# Antibody Fv substitutions against a sirohydrochlorin chelatase

An antibody binding this site on sirohydrochlorin chelatase from *Saccharicrinis aurantiacus* must cover exposed nonpolar side chains while compensating the charged groups among them for the water they lose. The surface is mostly helical, bordered by loop and strand residues. All structures, and all judgments of whether a substitution strengthens, weakens or preserves binding, are computed rather than measured.

Target sequence: MQNTTLIILGHGSKSKNAIEDFNYIVKLVADKNEFKNVAGAHMEIAEPSLQDVVKDLYEKGERDFVIFPYFLYNGMHIRFDIPGILDKLKAEYEGISFDFTAPIGQDPIMADLIVNKVSTHIAAK

Starting Fv sequence: VH: QVQLQQSGPELEKPGASVKISCKASGYNSTLLGANWVKQSHGKSLEWIGLIDTWFKETSYNQKFRGKATLTVDKSSSTAYMDLLSLTSEDSAVYFCARMESSKGGLDYWGSGTPVTVSS VL: DIELTQSPAIMSASPGEKVTMTCSASSSVSYVHWYQQKSGTSPKRWIYDTSKLASGVPGRFSGSGSGNSYSLTISSVEAEDDATYYCQQFQDEISTFGSGTKVEIK

The predicted pose of the binder on its target:
């Protein structure tokens, strides 16, 4: 994955706390040092937008992107809106390529995470 | 500009099955959300269902459950619809159309595949 | 399923007339889209997201509405507007079409 540029894509929020929580996850993934570049982007509301991040990285020479949707479930945005945005970006930027993963919410690791969070909470009384 | 190329006319007997295709072509073309629409001669448009190309999840008009099956080949940008157990009531033109957003608008349409079921 | 009722089913107009057709939904929807279909051809996206004109659609067309009630207006009809117009909605992963309004230009 050393040649992979990863964009972690959040829905977006007006809440500063929600934006900070998202940025924290982006930083944790970046700190794994598994990817060439890791950037956070938002579908709407918060900055930077997906379009802004793609523009910036393209101008810096990046051409091949993997989009990871930081969403709990495979909803209408993931199935239709995000692919629609990527389709427009492919038409706008010469030589650009996108790959798009499944969201968080169908991964078995999520069950482990929930159990851990609840256990830790109960134990920390 | 995206073009949706559909397979050619079909002439079938009652009880047969048919598989029709819809391929997105053109510069930077993708199929996105493939929708299928039936139009019987002289009648209105009737939505059959959709399939998204990334996760291959489907939604069907209840009337067409068991009649139509939607599949997609993402690598070739081609959607397919199988019509099963054909009757004369299945004689129609079948359109594919692309849905680019969750708002549901159909931005590009295929030219239609006529299906004729004769006895 | 959300039923879309279009009215009128058929209308006649002379060039230059203003025409309005309606699309009523059996329950509230977020957006209505409109398609023009000429005889023997596939439908074309005409108005999308309720009020946005598709590329190449003349400025004499407009769309409006919200909730249960939507309309398409042609401010001054022309001969080329002779077609059937369908409304469509998409809610909860299910789409439906209205039965169409046929516009005949005299």
């Amino acid at each position: 994955m050393q040649n992979t540029t990863l964009i972690i894509l959040g829905h977006g929020s007006k809440s500063k706390n929600a934006i900070e929580d998202f940025n924290y996850i982006v930083k944790l993934v970046a700190d794994k040092n598994e990817f060439k570049n890791v950037a956070g982007a938002h579908m709407e509301i918060a900055e930077p937008s997906l379009q802004d991040v793609v523009k910036d990285l393209y101008e810096k020479g990046e051409r091949d992107f993997v989009i990871f949707p930081y969403f709990l479930y495979n909803g209408m945005h993931i199935r239709f809106d995000i692919p629609g945005i990527l389709d427009k970006l492919k038409a706008e930027y010469e030589g650009i390529s996108f790959d798009f993963t499944a969201p968080i919410g169908q991964d078995p690791i999520m069950a482990d995470l929930i159990v851990n969070k609840v256990s830790t909470h109960i134990a920390a009384k | 500009q995206v073009q949706l190329q559909q397979s050619g006319p079909e002439l079938e007997k009652p009880g047969a099955s048919v598989k029709i295709s819809c391929k997105a072509s053109g510069y930077n073309s993708t199929l996105l959300g493939a929708n299928w629409v039936k139009q019987s001669h002289g009648k209105s448009l009737e939505w059959i269902g959709l399939i998204d190309t990334w996760f291959k999840e489907t939604s069907y008009n209840q009337k067409f459950r068991g009649k139509a099956t939607l599949t997609v080949d993402k690598s070739s940008s081609t959607a397919y619809m199988d019509l099963l157990s054909l009757t004369s009531e299945d004689s129609a033109v079948y359109f594919c159309a692309r849905m680019e957003s969750s708002k549901g608008g159909l931005d590009y349409w295929g030219s239609g595949t006529p299906v004729t079921v004769s006895s | 399923d959300i039923e879309l009722t279009q009215s009128p089913a058929i209308m006649s107009a002379s060039p230059g007339e203003k025409v309005t057709m309606t699309c009523s939904a059996s329950s509230s929807v977020s957006y209505v889209h409109w398609y023009q279909q000429k005889s023997g051809t596939s439908p074309k996206r005409w108005i999308y997201d309720t009020s946005k004109l598709a590329s190449g659609v003349p400025g004499r067309f407009s769309g409006s509405g919200s909730g249960n009630s939507y309309s398409l207006t042609i401010s001054s009809v022309e001969a080329e507007d002779d077609a059937t117009y369908y409304c469509q909605q998409f809610q909860d992963e299910i789409s439906t079409f209205g039965s169409g309004t046929k516009v005949e230009i005299k």

Numbering is sequential along each chain, without an antibody numbering scheme. The starting Fv is the first working design, and each variant is built on and compared with the working design of the moment.

## 1. Heavy-chain L32V/S102F

L32, in CDR-H1, rests against target P83, G84 and D87. S102, in CDR-H3, contacts target M76 and hydrogen-bonds to D81. The L32V/S102F variant is predicted to associate far less readily than the working design. No reliable pose emerges, so the contacts cannot explain the loss.

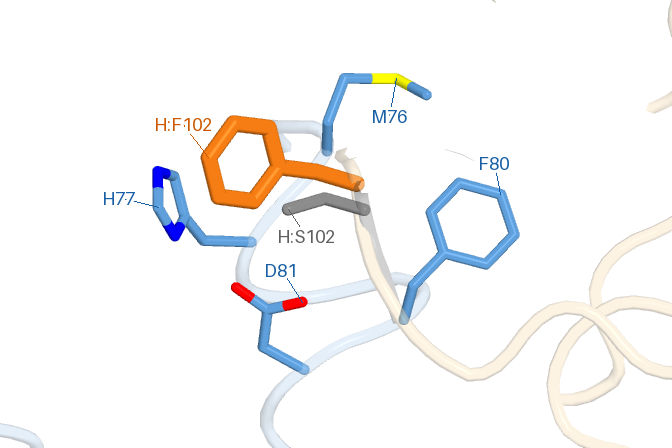
Heavy-chain S102F beside target M76, H77, F80 and D81, with the old side chain gray, the new one orange and target residues blue. Only one of the repeated predictions is pictured each time, with dashes for its possible hydrogen bonds; the text follows the consensus of the predictions, so the two can differ.

## 2. Heavy-chain N28I/L32I

N28, in CDR-H1, touches target K90 and hydrogen-bonds to its backbone, while L32 lies on target P83, G84 and D87. The predicted interaction benefits, and N28I/L32I becomes the working design. I28 makes no stable contact and heavy-chain T30 loses its hydrogen bond to target D87, but I32 now meets target F80 and P83. Better nonpolar packing may outweigh the polar losses, although neither substitution is tested alone.

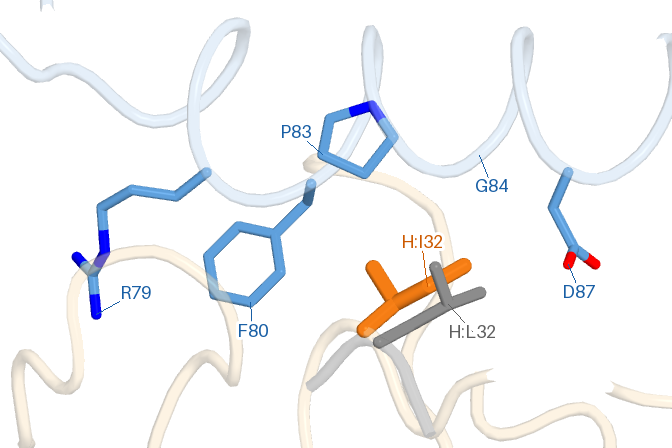
Heavy-chain L32I with target R79, F80, P83, G84 and D87.

## 3. Heavy-chain D52W/W54M/E100I/S101Y

In CDR-H2, D52 forms a salt bridge with target R79 and touches F80, while W54 contacts target F100 and hydrogen-bonds to its backbone. Heavy-chain E100 and S101 only graze the target around F80 and D81. With these substitutions, the complex is expected to form far less readily. There is no dependable pose, but replacing the arginine's charge partner with a bulky indole is one plausible cause.

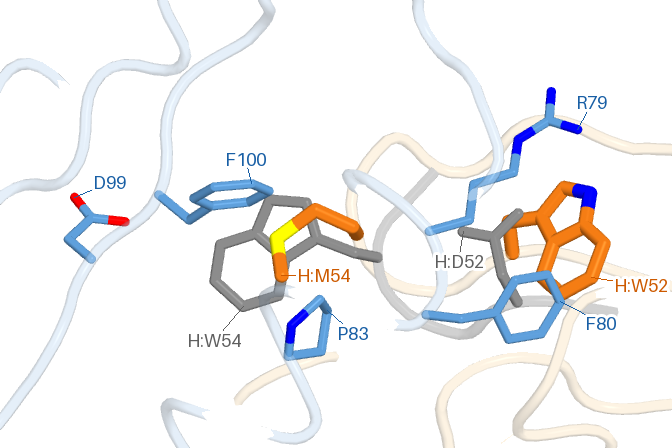
Heavy-chain W54M and D52W with target R79, F80, P83, D99 and F100.

## 4. Heavy-chain I32L/M99I/E100V and light-chain E93D

Heavy-chain I32 contacts target F80 and P83, M99 also meets F80, and E100 is marginal. Light-chain E93, in CDR-L3, touches target M76 and pairs with R79. After these substitutions, the Fv is predicted to hold the target more loosely. I99 and D93 preserve their predecessors' contacts and V100 remains marginal, whereas L32 leaves target F80 for G84. Reduced cover of the aromatic ring may contribute.

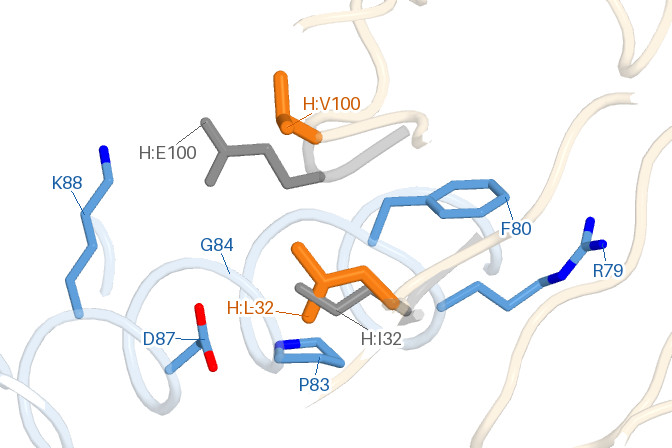
Heavy-chain I32L and E100V with target R79, F80, P83, G84, D87 and K88.

## 5. Heavy-chain I32L/G33N/D52N/E100D

I32 lies against target F80 and P83, D52 pairs with target R79, and G33 and E100 brush F80. This variant probably binds more loosely, according to the prediction. L32 again leaves target F80, although N33 contacts it. N33 and N52 hydrogen-bond to the target R79 backbone, while heavy-chain E57 stops doing so, and the position 52 salt bridge disappears. Neutral amides may be poor replacements for a carboxylate beside arginine.

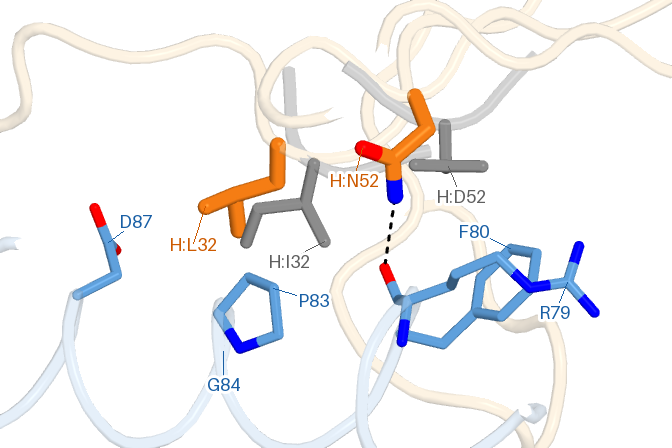
Heavy-chain I32L and D52N with target R79, F80, P83, G84 and D87.

## 6. Heavy-chain S102Y

S102 touches target M76 and hydrogen-bonds to D81 through its backbone and side chain. The S102Y variant is modelled to associate less readily than the working design. Tyrosine keeps the backbone bond and adds packing against target H77 and D81, but loses the side-chain bond. A small hydroxyl placed at the carboxylate appears more valuable than extra surface.

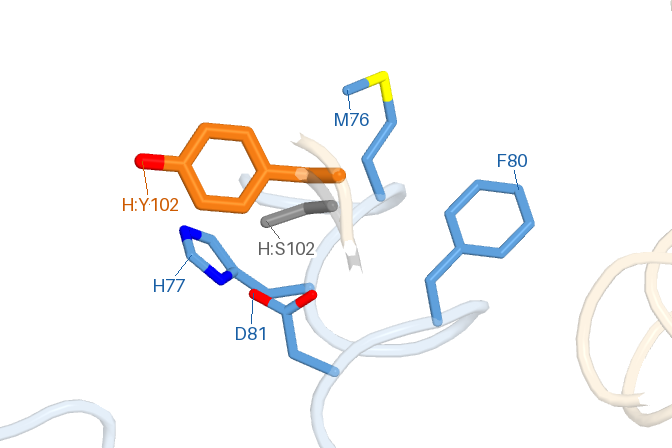
Heavy-chain S102Y with target M76, H77, F80 and D81.

## 7. Heavy-chain S101H

S101 makes only slight contact with target F80 and D81. The predicted interaction is essentially unaffected by S101H, and serine is retained. Histidine lies against target D81 and hydrogen-bonds to it, perhaps gaining only enough to repay the displacement of water.

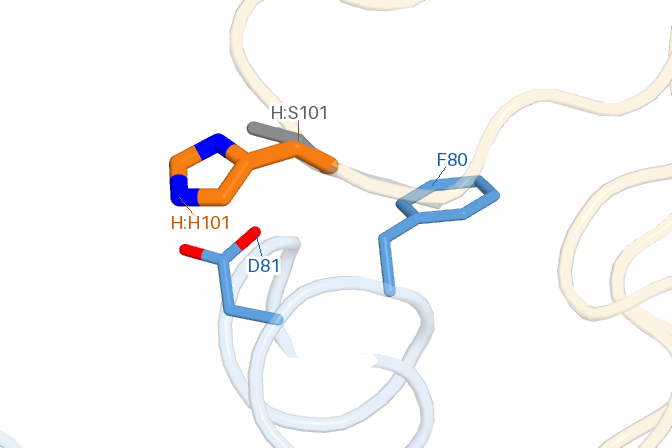
Heavy-chain S101H with target F80 and D81.

## 8. Heavy-chain G33N/W54Y

G33 skims target F80, and W54 contacts the ring and backbone of target F100. With G33N/W54Y, the complex is expected to form less readily. Y54 still touches target F100 but loses the backbone hydrogen bond. N33 reaches target F80 as heavy-chain I32 and D52 lose contact with it. Either the missing indole donor or crowding by asparagine could be responsible.

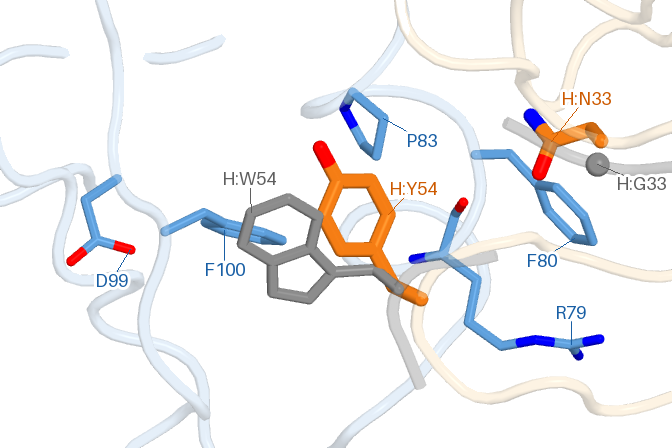
Heavy-chain W54Y and G33N with target R79, F80, P83, D99 and F100.

## 9. Heavy-chain L50F

L50, in CDR-H2, sits against target F80. After L50F, the Fv is predicted to grip the target more loosely. Phenylalanine retains that contact and also reaches target R79. The contacts do not explain the decline, though a rigid ring may fit this space less well than leucine.

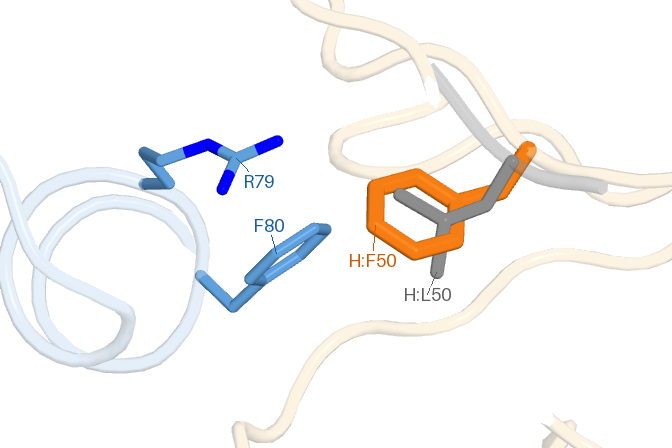
Heavy-chain L50F with target R79 and F80.

## 10. Heavy-chain S29T/M99N

S29, in CDR-H1, lightly touches target D87 and K90, while M99 contacts target F80. Predicted binding is probably indistinguishable from that of the working design, which is retained. T29 hydrogen-bonds to target K90, and N99 still meets F80. Both positions may be tolerant, or their effects may cancel.

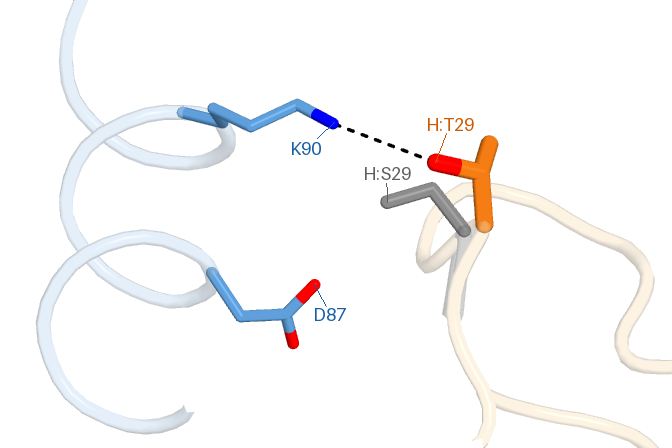
Heavy-chain S29T with target D87 and K90.

## 11. Heavy-chain D52K/F55I

D52 pairs with target R79, and F55, also in CDR-H2, spreads across target N74, I78, R79, F100 and A102. The D52K/F55I variant is predicted to associate far less readily. No trustworthy pose is obtained. Lysine would put a positive charge beside the arginine, suggesting repulsion, but this design cannot separate the substitutions.

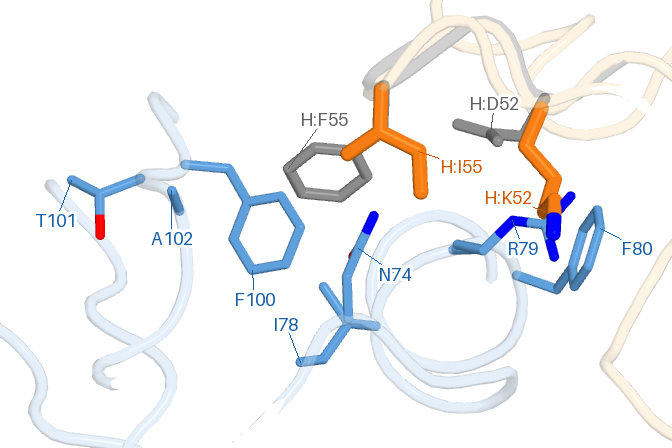
Heavy-chain F55I and D52K, laid onto the earlier design's pose, with target N74, I78, R79, F80, F100, T101 and A102.

## 12. Heavy-chain S29W/I32Y

S29 lies at the margin near target D87 and K90, and I32 meets target F80 and P83. The computed interaction suffers severely. Without a credible pose the cause is uncertain, although the added aromatic bulk may keep CDR-H1 from settling against the helix.

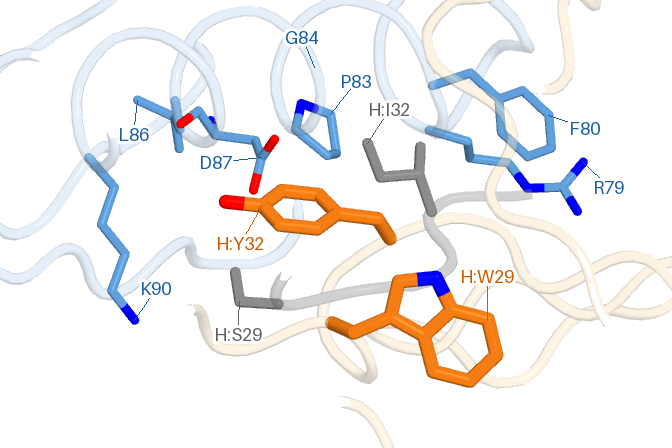
Heavy-chain I32Y and S29W with target R79, F80, P83, G84, L86, D87 and K90.

## 13. Heavy-chain S29D/E57M/R98Q/S102R

S29 is peripheral. E57, in CDR-H2, hydrogen-bonds to target N74 and pairs with R79, while R98, in CDR-H3, pairs with target D87. S102 hydrogen-bonds to target D81. With these substitutions, the complex is expected to form less readily. D29 and Q98 have no persistent contacts, and M57 keeps only packing and a backbone hydrogen bond with target R79. R102 gains a salt bridge to target D81, apparently too little to offset the lost charge pairs.

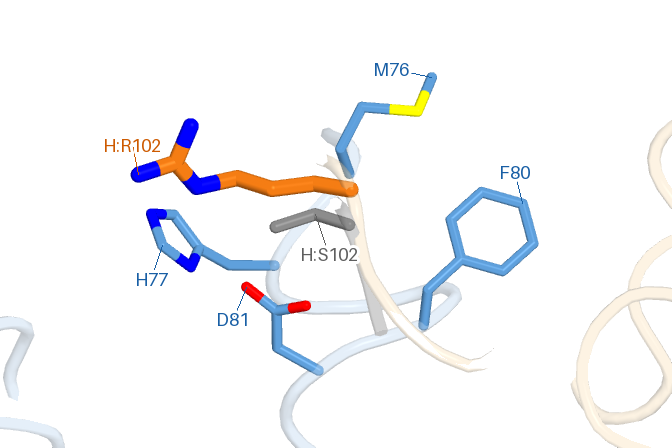
Heavy-chain S102R with target M76, H77, F80 and D81.

## 14. Heavy-chain F55I

F55 covers target N74, I78, R79, F100 and A102. After F55I alone, the Fv is predicted to hold the target more tightly, and this variant becomes the working design. I55 touches only target N74 and R79, and heavy-chain E57 loses its hydrogen bonds to them. Heavy-chain W54, however, gains a hydrogen bond to target N74 and contact with I78. The smaller side chain seemingly lets its neighbor seat better. The result also points to D52K as the main liability in design 11.

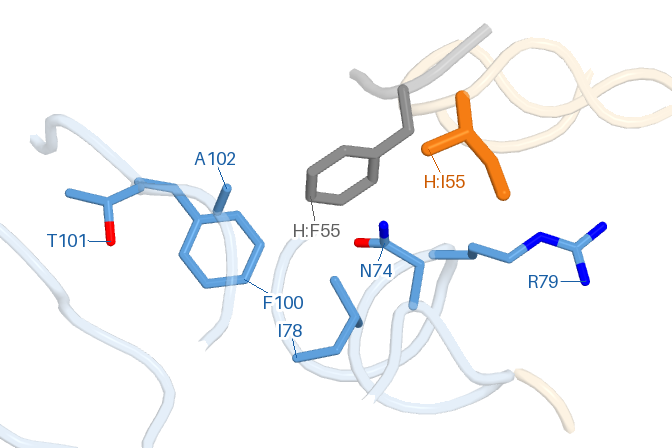
Heavy-chain F55I with target N74, I78, R79, F100, T101 and A102.

## 15. Heavy-chain Y27R

Y27, in CDR-H1, has no stable target contact. Y27R probably leaves predicted binding unchanged and is not adopted here. Arginine hydrogen-bonds to the backbone of target A91, while heavy-chain S29 loses a hydrogen bond it makes to target K90 in the working design. The exchange may simply be even.

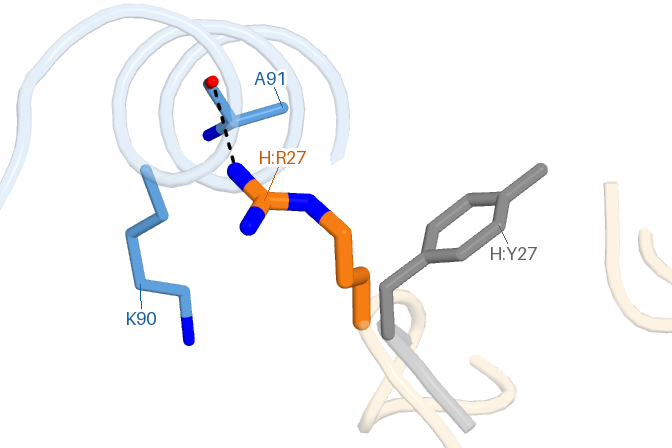
Heavy-chain Y27R with target K90 and A91.

## 16. Heavy-chain Y27R/T58P

Neither Y27 nor T58, in CDR-H2, consistently touches the target. The Y27R/T58P variant is modelled to associate about as readily as the working design, which is retained. Neither new residue makes lasting contact. Heavy-chain I28 reaches target D87 and A91, and T30 hydrogen-bonds to D87, while heavy-chain S29 loses its bond to target K90 and E57 its packing against R79. These shifts appear to balance.

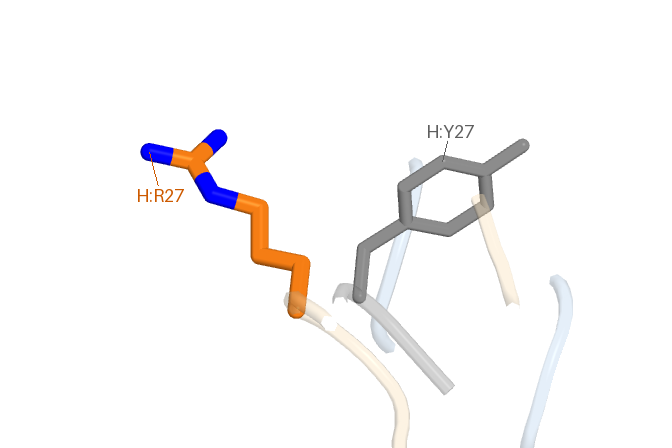
Heavy-chain Y27R, with no target residue close enough to be drawn.

## 17. Heavy-chain Y27R/I28G/E100P and light-chain S95T

Heavy-chain Y27 and light-chain S95, in CDR-L3, lack stable target contacts. Heavy-chain I28 grazes target D87, and E100 skims target F80, D81, G84 and K88. The predicted interaction benefits, and all these substitutions are carried forward. None of the new residues makes substantial contact. Heavy-chain T30 regains its hydrogen bond to target D87 as S29 loses that to K90, but design 16 shows the same exchange without benefit. The contacts therefore leave the gain unexplained. Glycine and proline may alter loop conformation, or removing a glutamate near target D81 may ease repulsion.

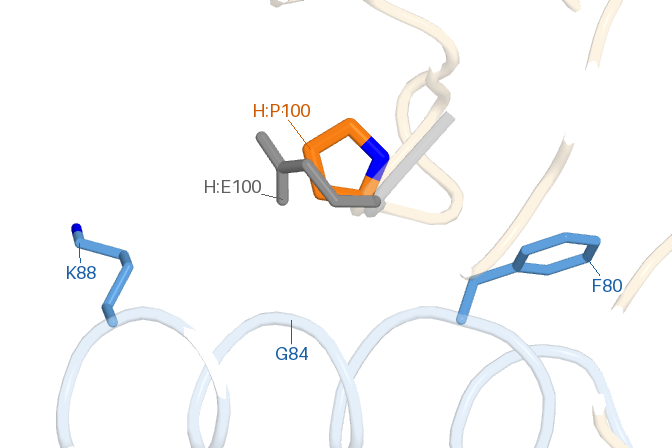
Heavy-chain E100P with target F80, G84 and K88.

## Final design and requirements of the site

Design 17 is the best overall, with a confidently modelled interface and predicted binding far stronger than the starting Fv's. It carries heavy-chain Y27R/N28G/L32I/F55I/E100P and light-chain S95T.

Final Fv sequence: VH: QVQLQQSGPELEKPGASVKISCKASGRGSTLIGANWVKQSHGKSLEWIGLIDTWIKETSYNQKFRGKATLTVDKSSSTAYMDLLSLTSEDSAVYFCARMPSSKGGLDYWGSGTPVTVSS VL: DIELTQSPAIMSASPGEKVTMTCSASSSVSYVHWYQQKSGTSPKRWIYDTSKLASGVPGRFSGSGSGNSYSLTISSVEAEDDATYYCQQFQDEITTFGSGTKVEIK

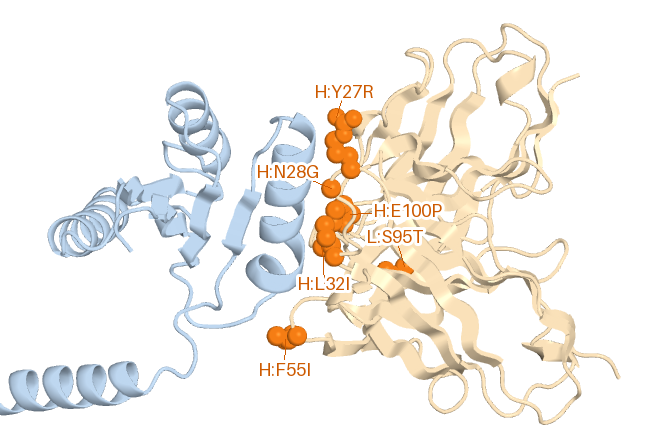
The final complex, with the target pale blue, the Fv pale orange and side chains that differ from the start shown as orange spheres.

The predictions favor aliphatic side chains around target F80 and P83, supplied by heavy-chain I32, L50 and M99, although position 99 may also accept asparagine. Target M76 is covered by light-chain F90 and E93. Toward target N74, I78 and F100, the favored arrangement is heavy-chain W54 beside the compact I55.

They also favor complementary polar groups. Target R79 takes carboxylates from heavy-chain D52 and E57 and light-chain E93, and every variant that replaces D52 is predicted to bind less well, though always with other substitutions present. Target D87 takes heavy-chain R98 and the T30 hydroxyl, while target D81 suits small hydrogen-bond donors, particularly heavy-chain S102.

The predictions argue against positive charge facing target R79 and against aromatic bulk at heavy-chain positions 50 and 102, and possibly 32 and 52. Added hydrogen bonds at the rim, from heavy-chain positions 27, 29 or 101, bring no clear predicted gain.